Sequence variants of an antibody Fv against a Nocardia DUF5655 domain-containing protein

Target sequence: MDERAVERLFADRPDALRLFRAFVPRIVELGGIGAEVMKTQVSFGADRKFAWLWPLPVSRGTPPDVLMLTLVTRSRFTDPLIRSAEQNRPGTWTLQVRITDESVIEHVLDAGWLDAAYDFGLGS

Starting Fv, numbered sequentially along each chain: VH: QVQLVQSGAEVKKPGASVKVSCKASGYTSDYDIYHWVRQAPGQGLEWMGRIFPLDGLTKYAPRLQDRVTMTRDTSTSTVYMELSSLRSEDTAVYYCARHNFLSSDNDEVWGQGTTVTVSS VL: DVVMTQSPLSLPVTLGQPASISCKSSQSLGSSEDSNNLNWFQQRPGQSPRRLIYKISTLASGVPDRFSGSGSGTDFTLKISRVEAEDVGVYYCMQDLRGLYTFGQGTRLEIK

Here is the predicted structure of the unmutated complex.
Amino acid sequence: MDERAVERLFADRPDALRLFRAFVPRIVELGGIGAEVMKTQVSFGADRKFAWLWPLPVSRGTPPDVLMLTLVTRSRFTDPLIRSAEQNRPGTWTLQVRITDESVIEHVLDAGWLDAAYDFGLGS
Amino acid sequence: QVQLVQSGAEVKKPGASVKVSCKASGYTSDYDIYHWVRQAPGQGLEWMGRIFPLDGLTKYAPRLQDRVTMTRDTSTSTVYMELSSLRSEDTAVYYCARHNFLSSDNDEVWGQGTTVTVSS
Amino acid sequence: DVVMTQSPLSLPVTLGQPASISCKSSQSLGSSEDSNNLNWFQQRPGQSPRRLIYKISTLASGVPDRFSGSGSGTDFTLKISRVEAEDVGVYYCMQDLRGLYTFGQGTRLEIK
Repeated sequence: MDERAVERLFADRPDALRLFRAFVPRIVELGGIGAEVMKTQVSFGADRKFAWLWPLPVSRGTPPDVLMLTLVTRSRFTDPLIRSAEQNRPGTWTLQVRITDESVIEHVLDAGWLDAAYDFGLGS
Repeated sequence: QVQLVQSGAEVKKPGASVKVSCKASGYTSDYDIYHWVRQAPGQGLEWMGRIFPLDGLTKYAPRLQDRVTMTRDTSTSTVYMELSSLRSEDTAVYYCARHNFLSSDNDEVWGQGTTVTVSS
Repeated sequence: DVVMTQSPLSLPVTLGQPASISCKSSQSLGSSEDSNNLNWFQQRPGQSPRRLIYKISTLASGVPDRFSGSGSGTDFTLKISRVEAEDVGVYYCMQDLRGLYTFGQGTRLEIK
């Protein structure tokens, strides 16, 4: 794992990188977490992957400085902060959340979404 | 390559506190995590807790949570473990260990240990 | 708290023979064999501990392949296919489910 790879992934996105650094310890403290820095995202897994952090891609002009969170869960969640929730397979939901500040991180934690994703990661 | 150097041995009376330091030399990372583990004479390993130096986030073993405090000084690459209200059963070697939580390799490094003796 | 129970606690072994250490958890550490929650540590005499195995069966860097780990759920095993003199020491399993770490009691491996 290369810290430089994270710096390259979040190049020119200081707010997204700051939020990434704030959120990663909350994921890692769940226990038994493996992380993989990929070309466009960082994935987190227990028995299987359940969370991804990634910079919102450039669509035009200046790249948006927004951290994205993807979670996989067994349960559907409805909340204004969930940008999308798709069921790609029966009983499996993929949630996308825009992390715009630290209060969104706390909401994800308090709402139990990360714990639900971890349970999926453990094979539940 | 990182080395961890811990503070020296301590002799304490029951009821006192002890603060052990663990200083990293060499490369450090924002993604480091530090654990404290102790070992009473002739006994096994007991996890005490961990700290993320980046933001100071801690988690402690429930058995010790009322007496243990872990802190860090990022300017000196040092983490600390303080144990209060010492008892004779706190006599142990206290180890710090560090790894990078984004690493896929086991890049874990242990300090040399700090002997703390609690005697009346 | 998850309790980790090792057996045997003392393991005398003839040089060159296999050794096997059992570790049982008081609750399941995961529903799949690839859980990241079960680790093995070695402590040689007079030394700090070191990680041998993480994720049940993945050898840490520099650990010889005569060491292997296996298990799932609540039952886990460390094996040494051929014990060498440098393997003398105490072996601990450790679980880290939900960020609370607990060690087994340790198994002292001795030659003879």

All structures and binding changes were predicted computationally rather than measured.

Trial 1. Swapped into the starting sequence, light-chain D to H at position 34 and R to V at position 98 impaired predicted binding. In CDR-L3, R98 had lain against target Y118, formed a salt bridge with target D119 and shared a backbone hydrogen bond with target L30. The short valine kept none of these. Light-chain position 34 only grazed the target with either residue, so the valine was the likelier cause, although the mutations were not separated.

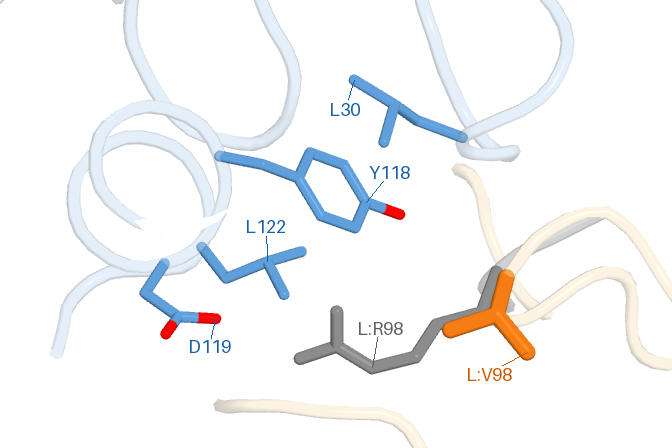
Light-chain R to V at position 98, with the old side chain in gray, the new one in orange and target L30, Y118, D119 and L122 in blue. Each close-up shows one of several predicted models, with close polar atoms joined by dashes; a bond that most other predictions lack is treated as absent in the text.

Trial 2. Heavy-chain Y to F at position 31 weakened modelled binding. The CDR-H1 ring still rested on target E3, F20 and R21 and also reached V24, but its hydrogen bond to target R21 disappeared. This suggested that a ring bearing a polar group suited this partly charged patch better than a purely hydrophobic one.

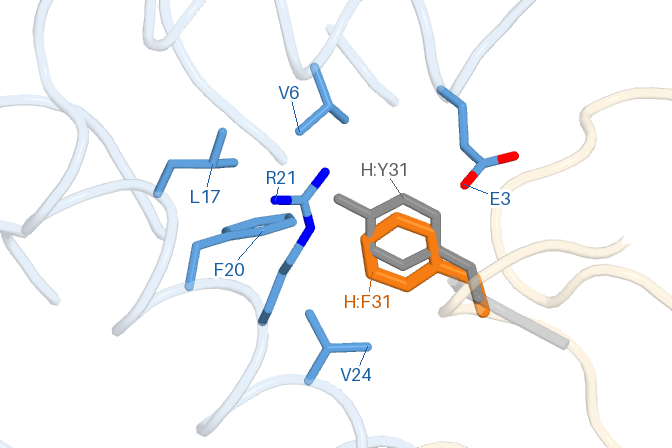
Heavy-chain Y to F at position 31, near target E3, F20, R21 and V24.

Trial 3. The variant with light-chain R to Y at position 98 showed little change in predicted affinity and was not kept. Tyrosine gave up the salt bridge to target D119, but preserved the backbone bond to target L30 and packed against target Y118 and L122. Reaching this surface may therefore have mattered more than positive charge.

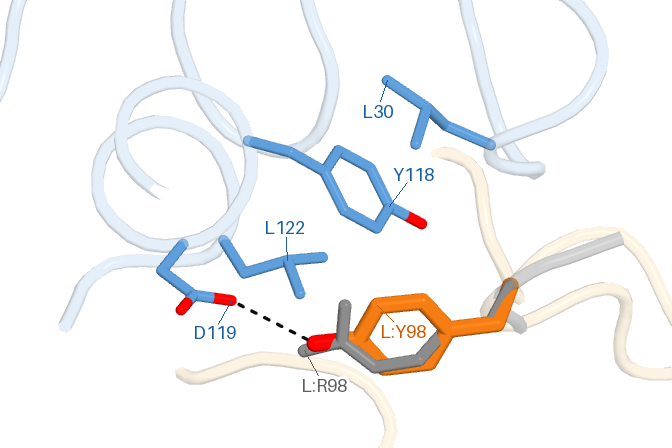
Light-chain R to Y at position 98, near target L30, Y118, D119 and L122.

Trial 4. Heavy-chain F to V at position 101 was predicted to be affinity-enhancing, and this variant became the parent sequence. The CDR-H3 phenylalanine had contacted target V24 and V28, whereas valine met only V28. Meanwhile, heavy-chain R50 gained a hydrogen bond to the target E29 backbone, and heavy-chain L57 settled against target P25. The smaller side chain may have let CDR-H2 fit more closely against this helix.

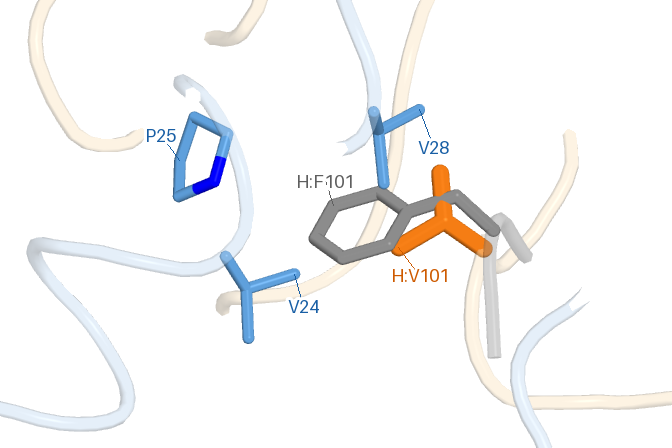
Heavy-chain F to V at position 101, beside target V24, P25 and V28.

Trial 5. Taken alone, light-chain G to D at position 30 was expected to give looser binding than the parent sequence. The CDR-L1 glycine had only brushed target D47, and aspartate placed a second negative charge beside it. Hydrogen bonds from light-chain S31 and S35 to D47 were lost, although light-chain S32 gained one. Repulsion plausibly unsettled the loop.

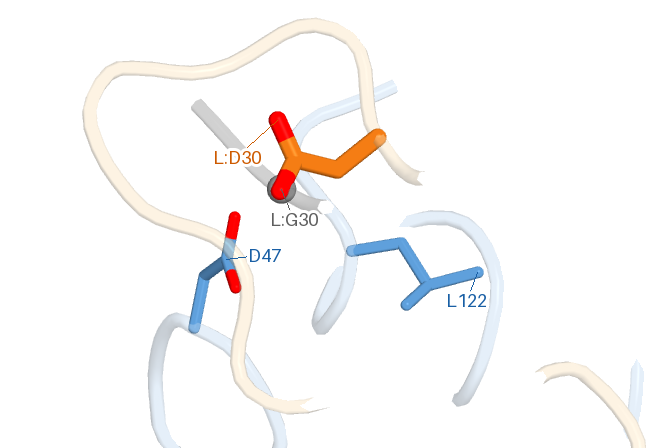
Light-chain G to D at position 30, with target D47 and L122.

Trial 6. Introduced together into the parent sequence, heavy-chain F to V at position 52 and K to R at position 59 impaired computed binding. In CDR-H2, valine retained the contact with target P25, and arginine formed a salt bridge with target E29, which lysine had scarcely reached. However, heavy-chain R50 lost its bond to the E29 backbone, and CDR-L1 lost hydrogen bonds to target G45 and D47. The new ion pair apparently did not compensate, and neither mutation could be blamed individually.

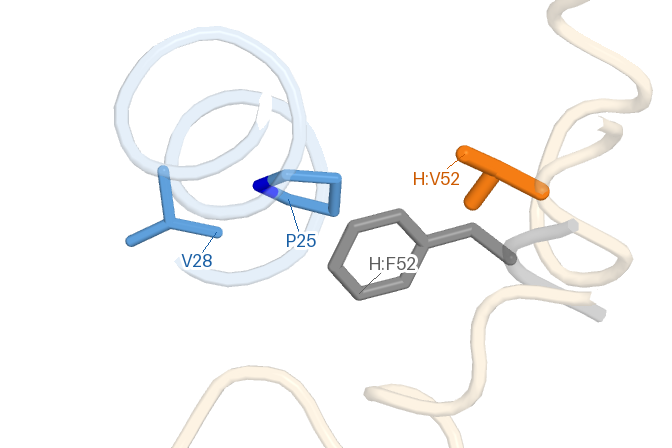
Heavy-chain F to V at position 52, beside target P25 and V28.

Trial 7. Heavy-chain L to F at position 102 strengthened predicted binding and was carried forward. Leucine had made only glancing contact with target D2, V6 and A35, while phenylalanine packed against these residues and V37. Further along CDR-H3, S103 gained a backbone hydrogen bond with target A35, and S104 and D105 bonded to target D2. The larger ring probably steadied the loop against this largely hydrophobic surface.

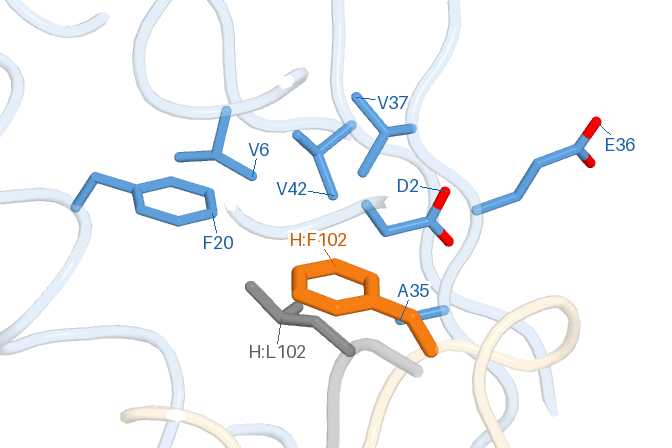
Heavy-chain L to F at position 102, among target D2, V6, F20, A35 and V37.

Trial 8. The variant combining heavy-chain L to R at position 57 with light-chain Y to I at position 101 gained predicted affinity and became the parent sequence. In CDR-H2, leucine had touched target P25. Arginine instead formed a salt bridge with target E29 and lay along target R26, despite the like charge. Light-chain position 101 made no lasting target contact with either residue, although light-chain N36 shifted from target G32 toward I33 and A46. The gain could have reflected the salt bridge, an indirect light-chain adjustment, or both.

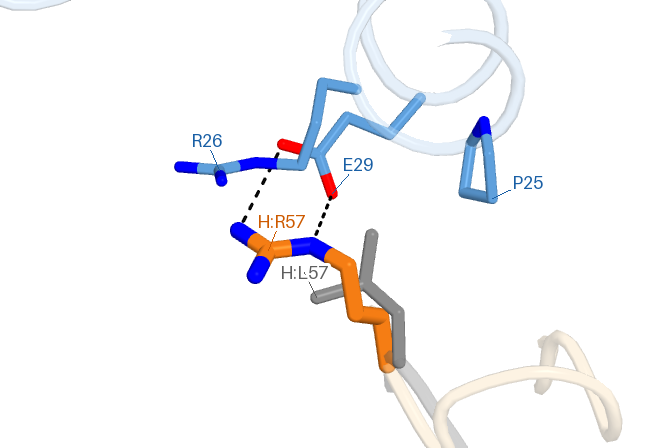
Heavy-chain L to R at position 57, near target P25, R26 and E29.

Trial 9. Light-chain G to R at position 30 and S to V at position 35 were jointly predicted to be affinity-reducing. Serine had rested against target D47 and glycine had skimmed target D47 and L122, but neither replacement engaged the target consistently. The backbone bond from light-chain S31 to D47 also disappeared. As in trial 5, this stretch of CDR-L1 seemed to favor its small original residues.

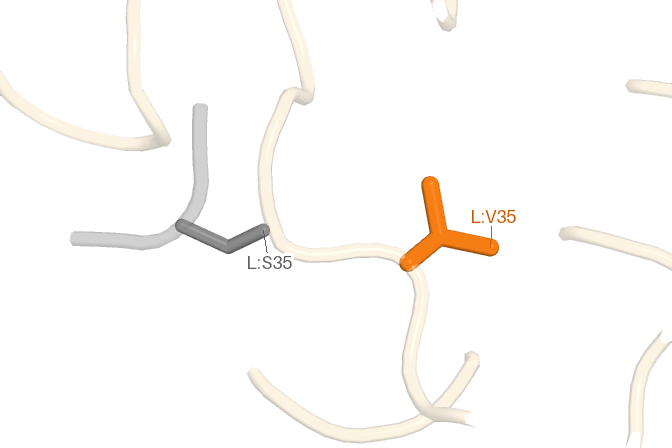
Light-chain S to V at position 35, with the old binder overlaid on the new pose and no target residue near enough to draw.

Trial 10. Taken together, heavy-chain F to L at position 102 and light-chain N to L at position 37 were expected to tighten binding, and both entered the parent sequence. The heavy-chain mutation reversed trial 7, dropping contacts with target D2, V6, A35 and V37 and retaining F20. In CDR-L1, leucine packed against target G32 and L122, which asparagine had hardly touched. Heavy-chain N100 also gained a hydrogen bond to target E3. Hydrophobic contact at light-chain position 37 was a plausible source of the gain, but it was not tested alone.

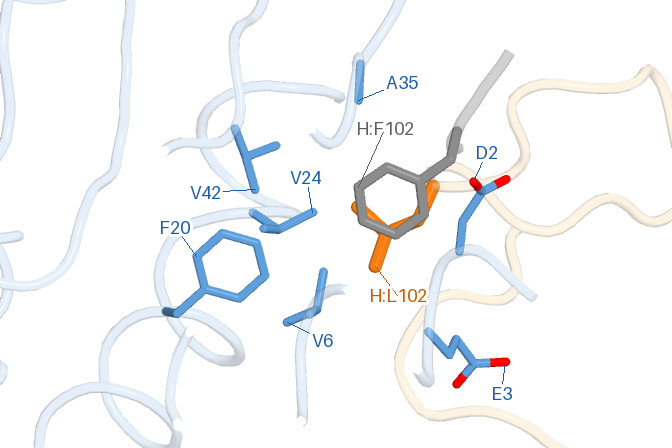
Heavy-chain F to L at position 102, among target D2, E3, V6, F20 and A35.

Trial 11. Swapped into the parent sequence, heavy-chain Y to W at position 31 did not appreciably alter modelled binding, so tyrosine stayed. Tryptophan kept the packing against target F20, R21 and V24 but not E3. Heavy-chain N100 lost its bond to target E3, while heavy-chain D30 gained packing against target R21. Like tyrosine, tryptophan is an aromatic residue with a polar group, which may explain the tolerance.

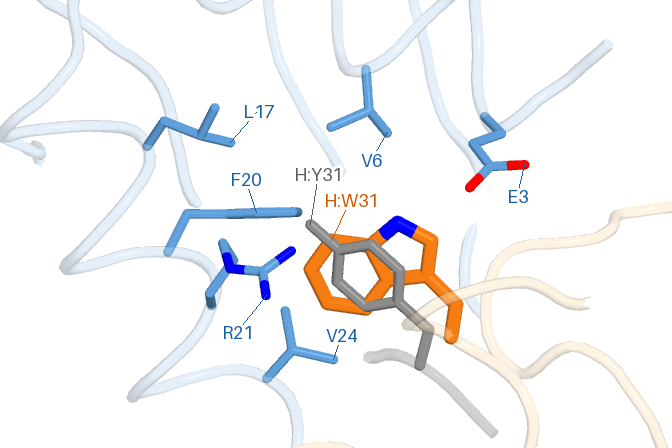
Heavy-chain Y to W at position 31, near target E3, F20, R21 and V24.

Trial 12. Heavy-chain I to L at position 33 and D to V at position 107 left predicted binding much as it was and were not adopted. Neither original residue had persistently contacted the target. The new CDR-H1 leucine just reached target V28, and the CDR-H3 valine remained unengaged. Heavy-chain R50 lost its salt bridge to target E29, and heavy-chain N100 its bond to target E3. The contacts did not explain why these losses cost so little.

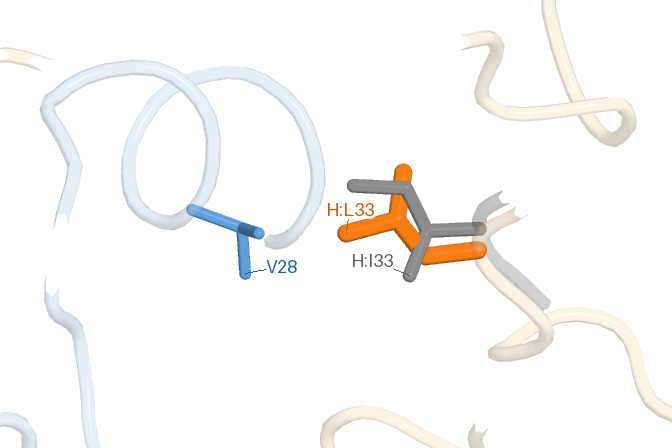
Heavy-chain I to L at position 33, beside target V28.

Trial 13. The variant with heavy-chain R to L at position 57 and light-chain S to E at position 31 showed no clear change in computed affinity and was set aside. Arginine, by then without its salt bridge, had lain against target R26. Leucine removed that like-charge pairing and packed against target P25 and E29, while heavy-chain R50 and K59 bonded to the E29 backbone. The light-chain glutamate preserved serine's backbone bond to target D47. The mutations may each have been neutral or may have offset one another.

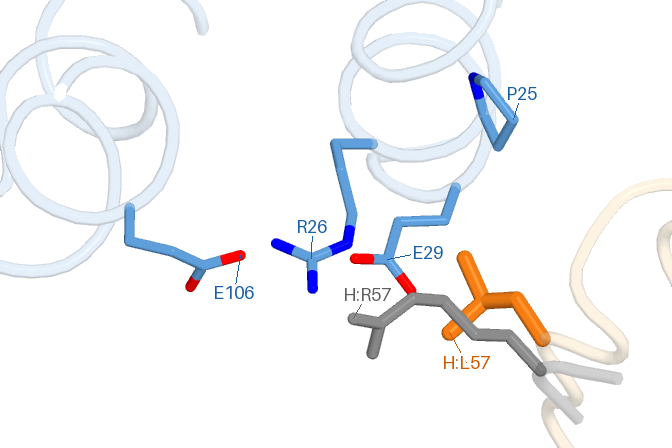
Heavy-chain R to L at position 57, near target P25, R26 and E29.

Trial 14. Light-chain S to G at position 31 was predicted to be roughly affinity-neutral, and the parent sequence was retained. Glycine made the same hydrogen bond to target D47 as serine. Because that bond used the antibody backbone, the side chain was probably dispensable.

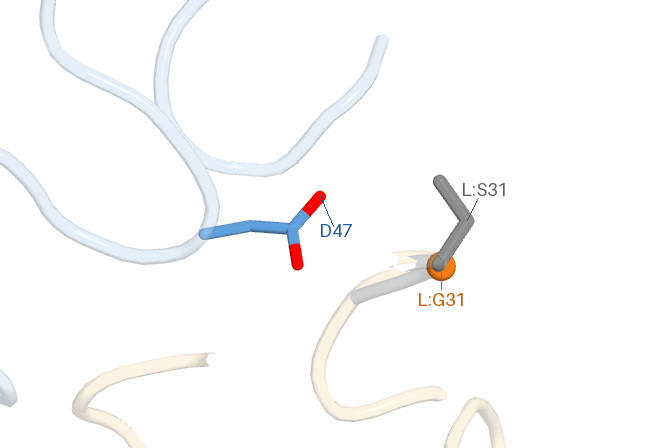
Light-chain S to G at position 31, beside target D47.

Trial 15. Taken alone, heavy-chain D to N at position 105 was expected to give binding about as tight as that of the parent sequence, and it was not kept. Neither residue maintained contact with the target in this background, which probably explained why removing this CDR-H3 charge mattered little.

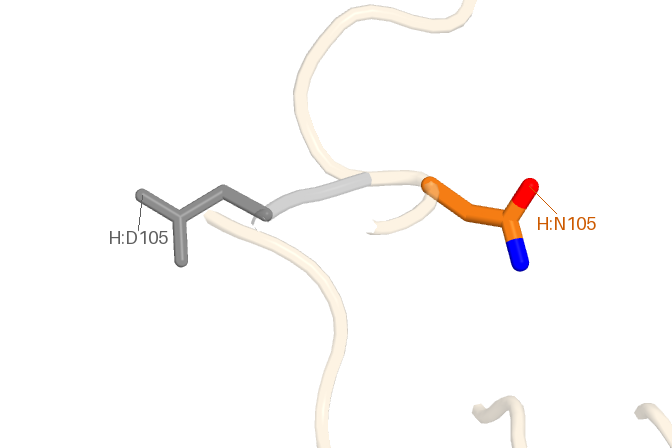
Heavy-chain D to N at position 105, with the old binder overlaid on the new pose and no target residue near enough to draw.

The best design was that of trial 10, which had a confidently modelled interface and far better predicted binding than the start. It carried heavy-chain L to R at position 57 and F to V at position 101, with light-chain N to L at position 37 and Y to I at position 101.

Final Fv: VH: QVQLVQSGAEVKKPGASVKVSCKASGYTSDYDIYHWVRQAPGQGLEWMGRIFPLDGRTKYAPRLQDRVTMTRDTSTSTVYMELSSLRSEDTAVYYCARHNVLSSDNDEVWGQGTTVTVSS VL: DVVMTQSPLSLPVTLGQPASISCKSSQSLGSSEDSNLLNWFQQRPGQSPRRLIYKISTLASGVPDRFSGSGSGTDFTLKISRVEAEDVGVYYCMQDLRGLITFGQGTRLEIK

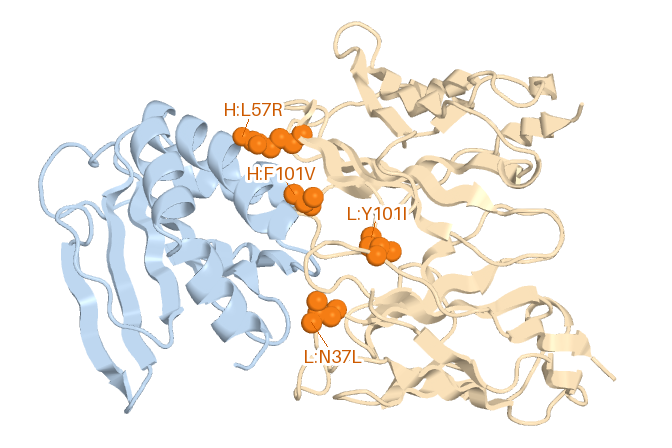
The final complex, with the target in pale blue, the binder in pale orange and side chains differing from the start as orange spheres.

In the heavy chain, the predictions favored tyrosine or tryptophan at position 31 against target F20, R21 and V24, and a compact valine at position 101 against target V28. Position 102 supplied hydrophobic contact, with phenylalanine preferred when tested alone, although the best design had leucine. Heavy-chain R50 and F52 provided charge pairing and packing around target P25, V28 and E29.

In the light chain, the favored design combined a hydrogen-bonding CDR-L1 around target G45 to D47, leucine at position 37 against target G32 and L122, and a side chain at position 98 long enough to reach target Y118, for which arginine and tyrosine served similarly. The predictions disfavored phenylalanine at heavy-chain position 31 and aspartate at light-chain position 30. Arginine at light-chain position 30 and valine at light-chain positions 35 and 98 or heavy-chain position 52 also appeared in poorer variants, but only alongside a second mutation.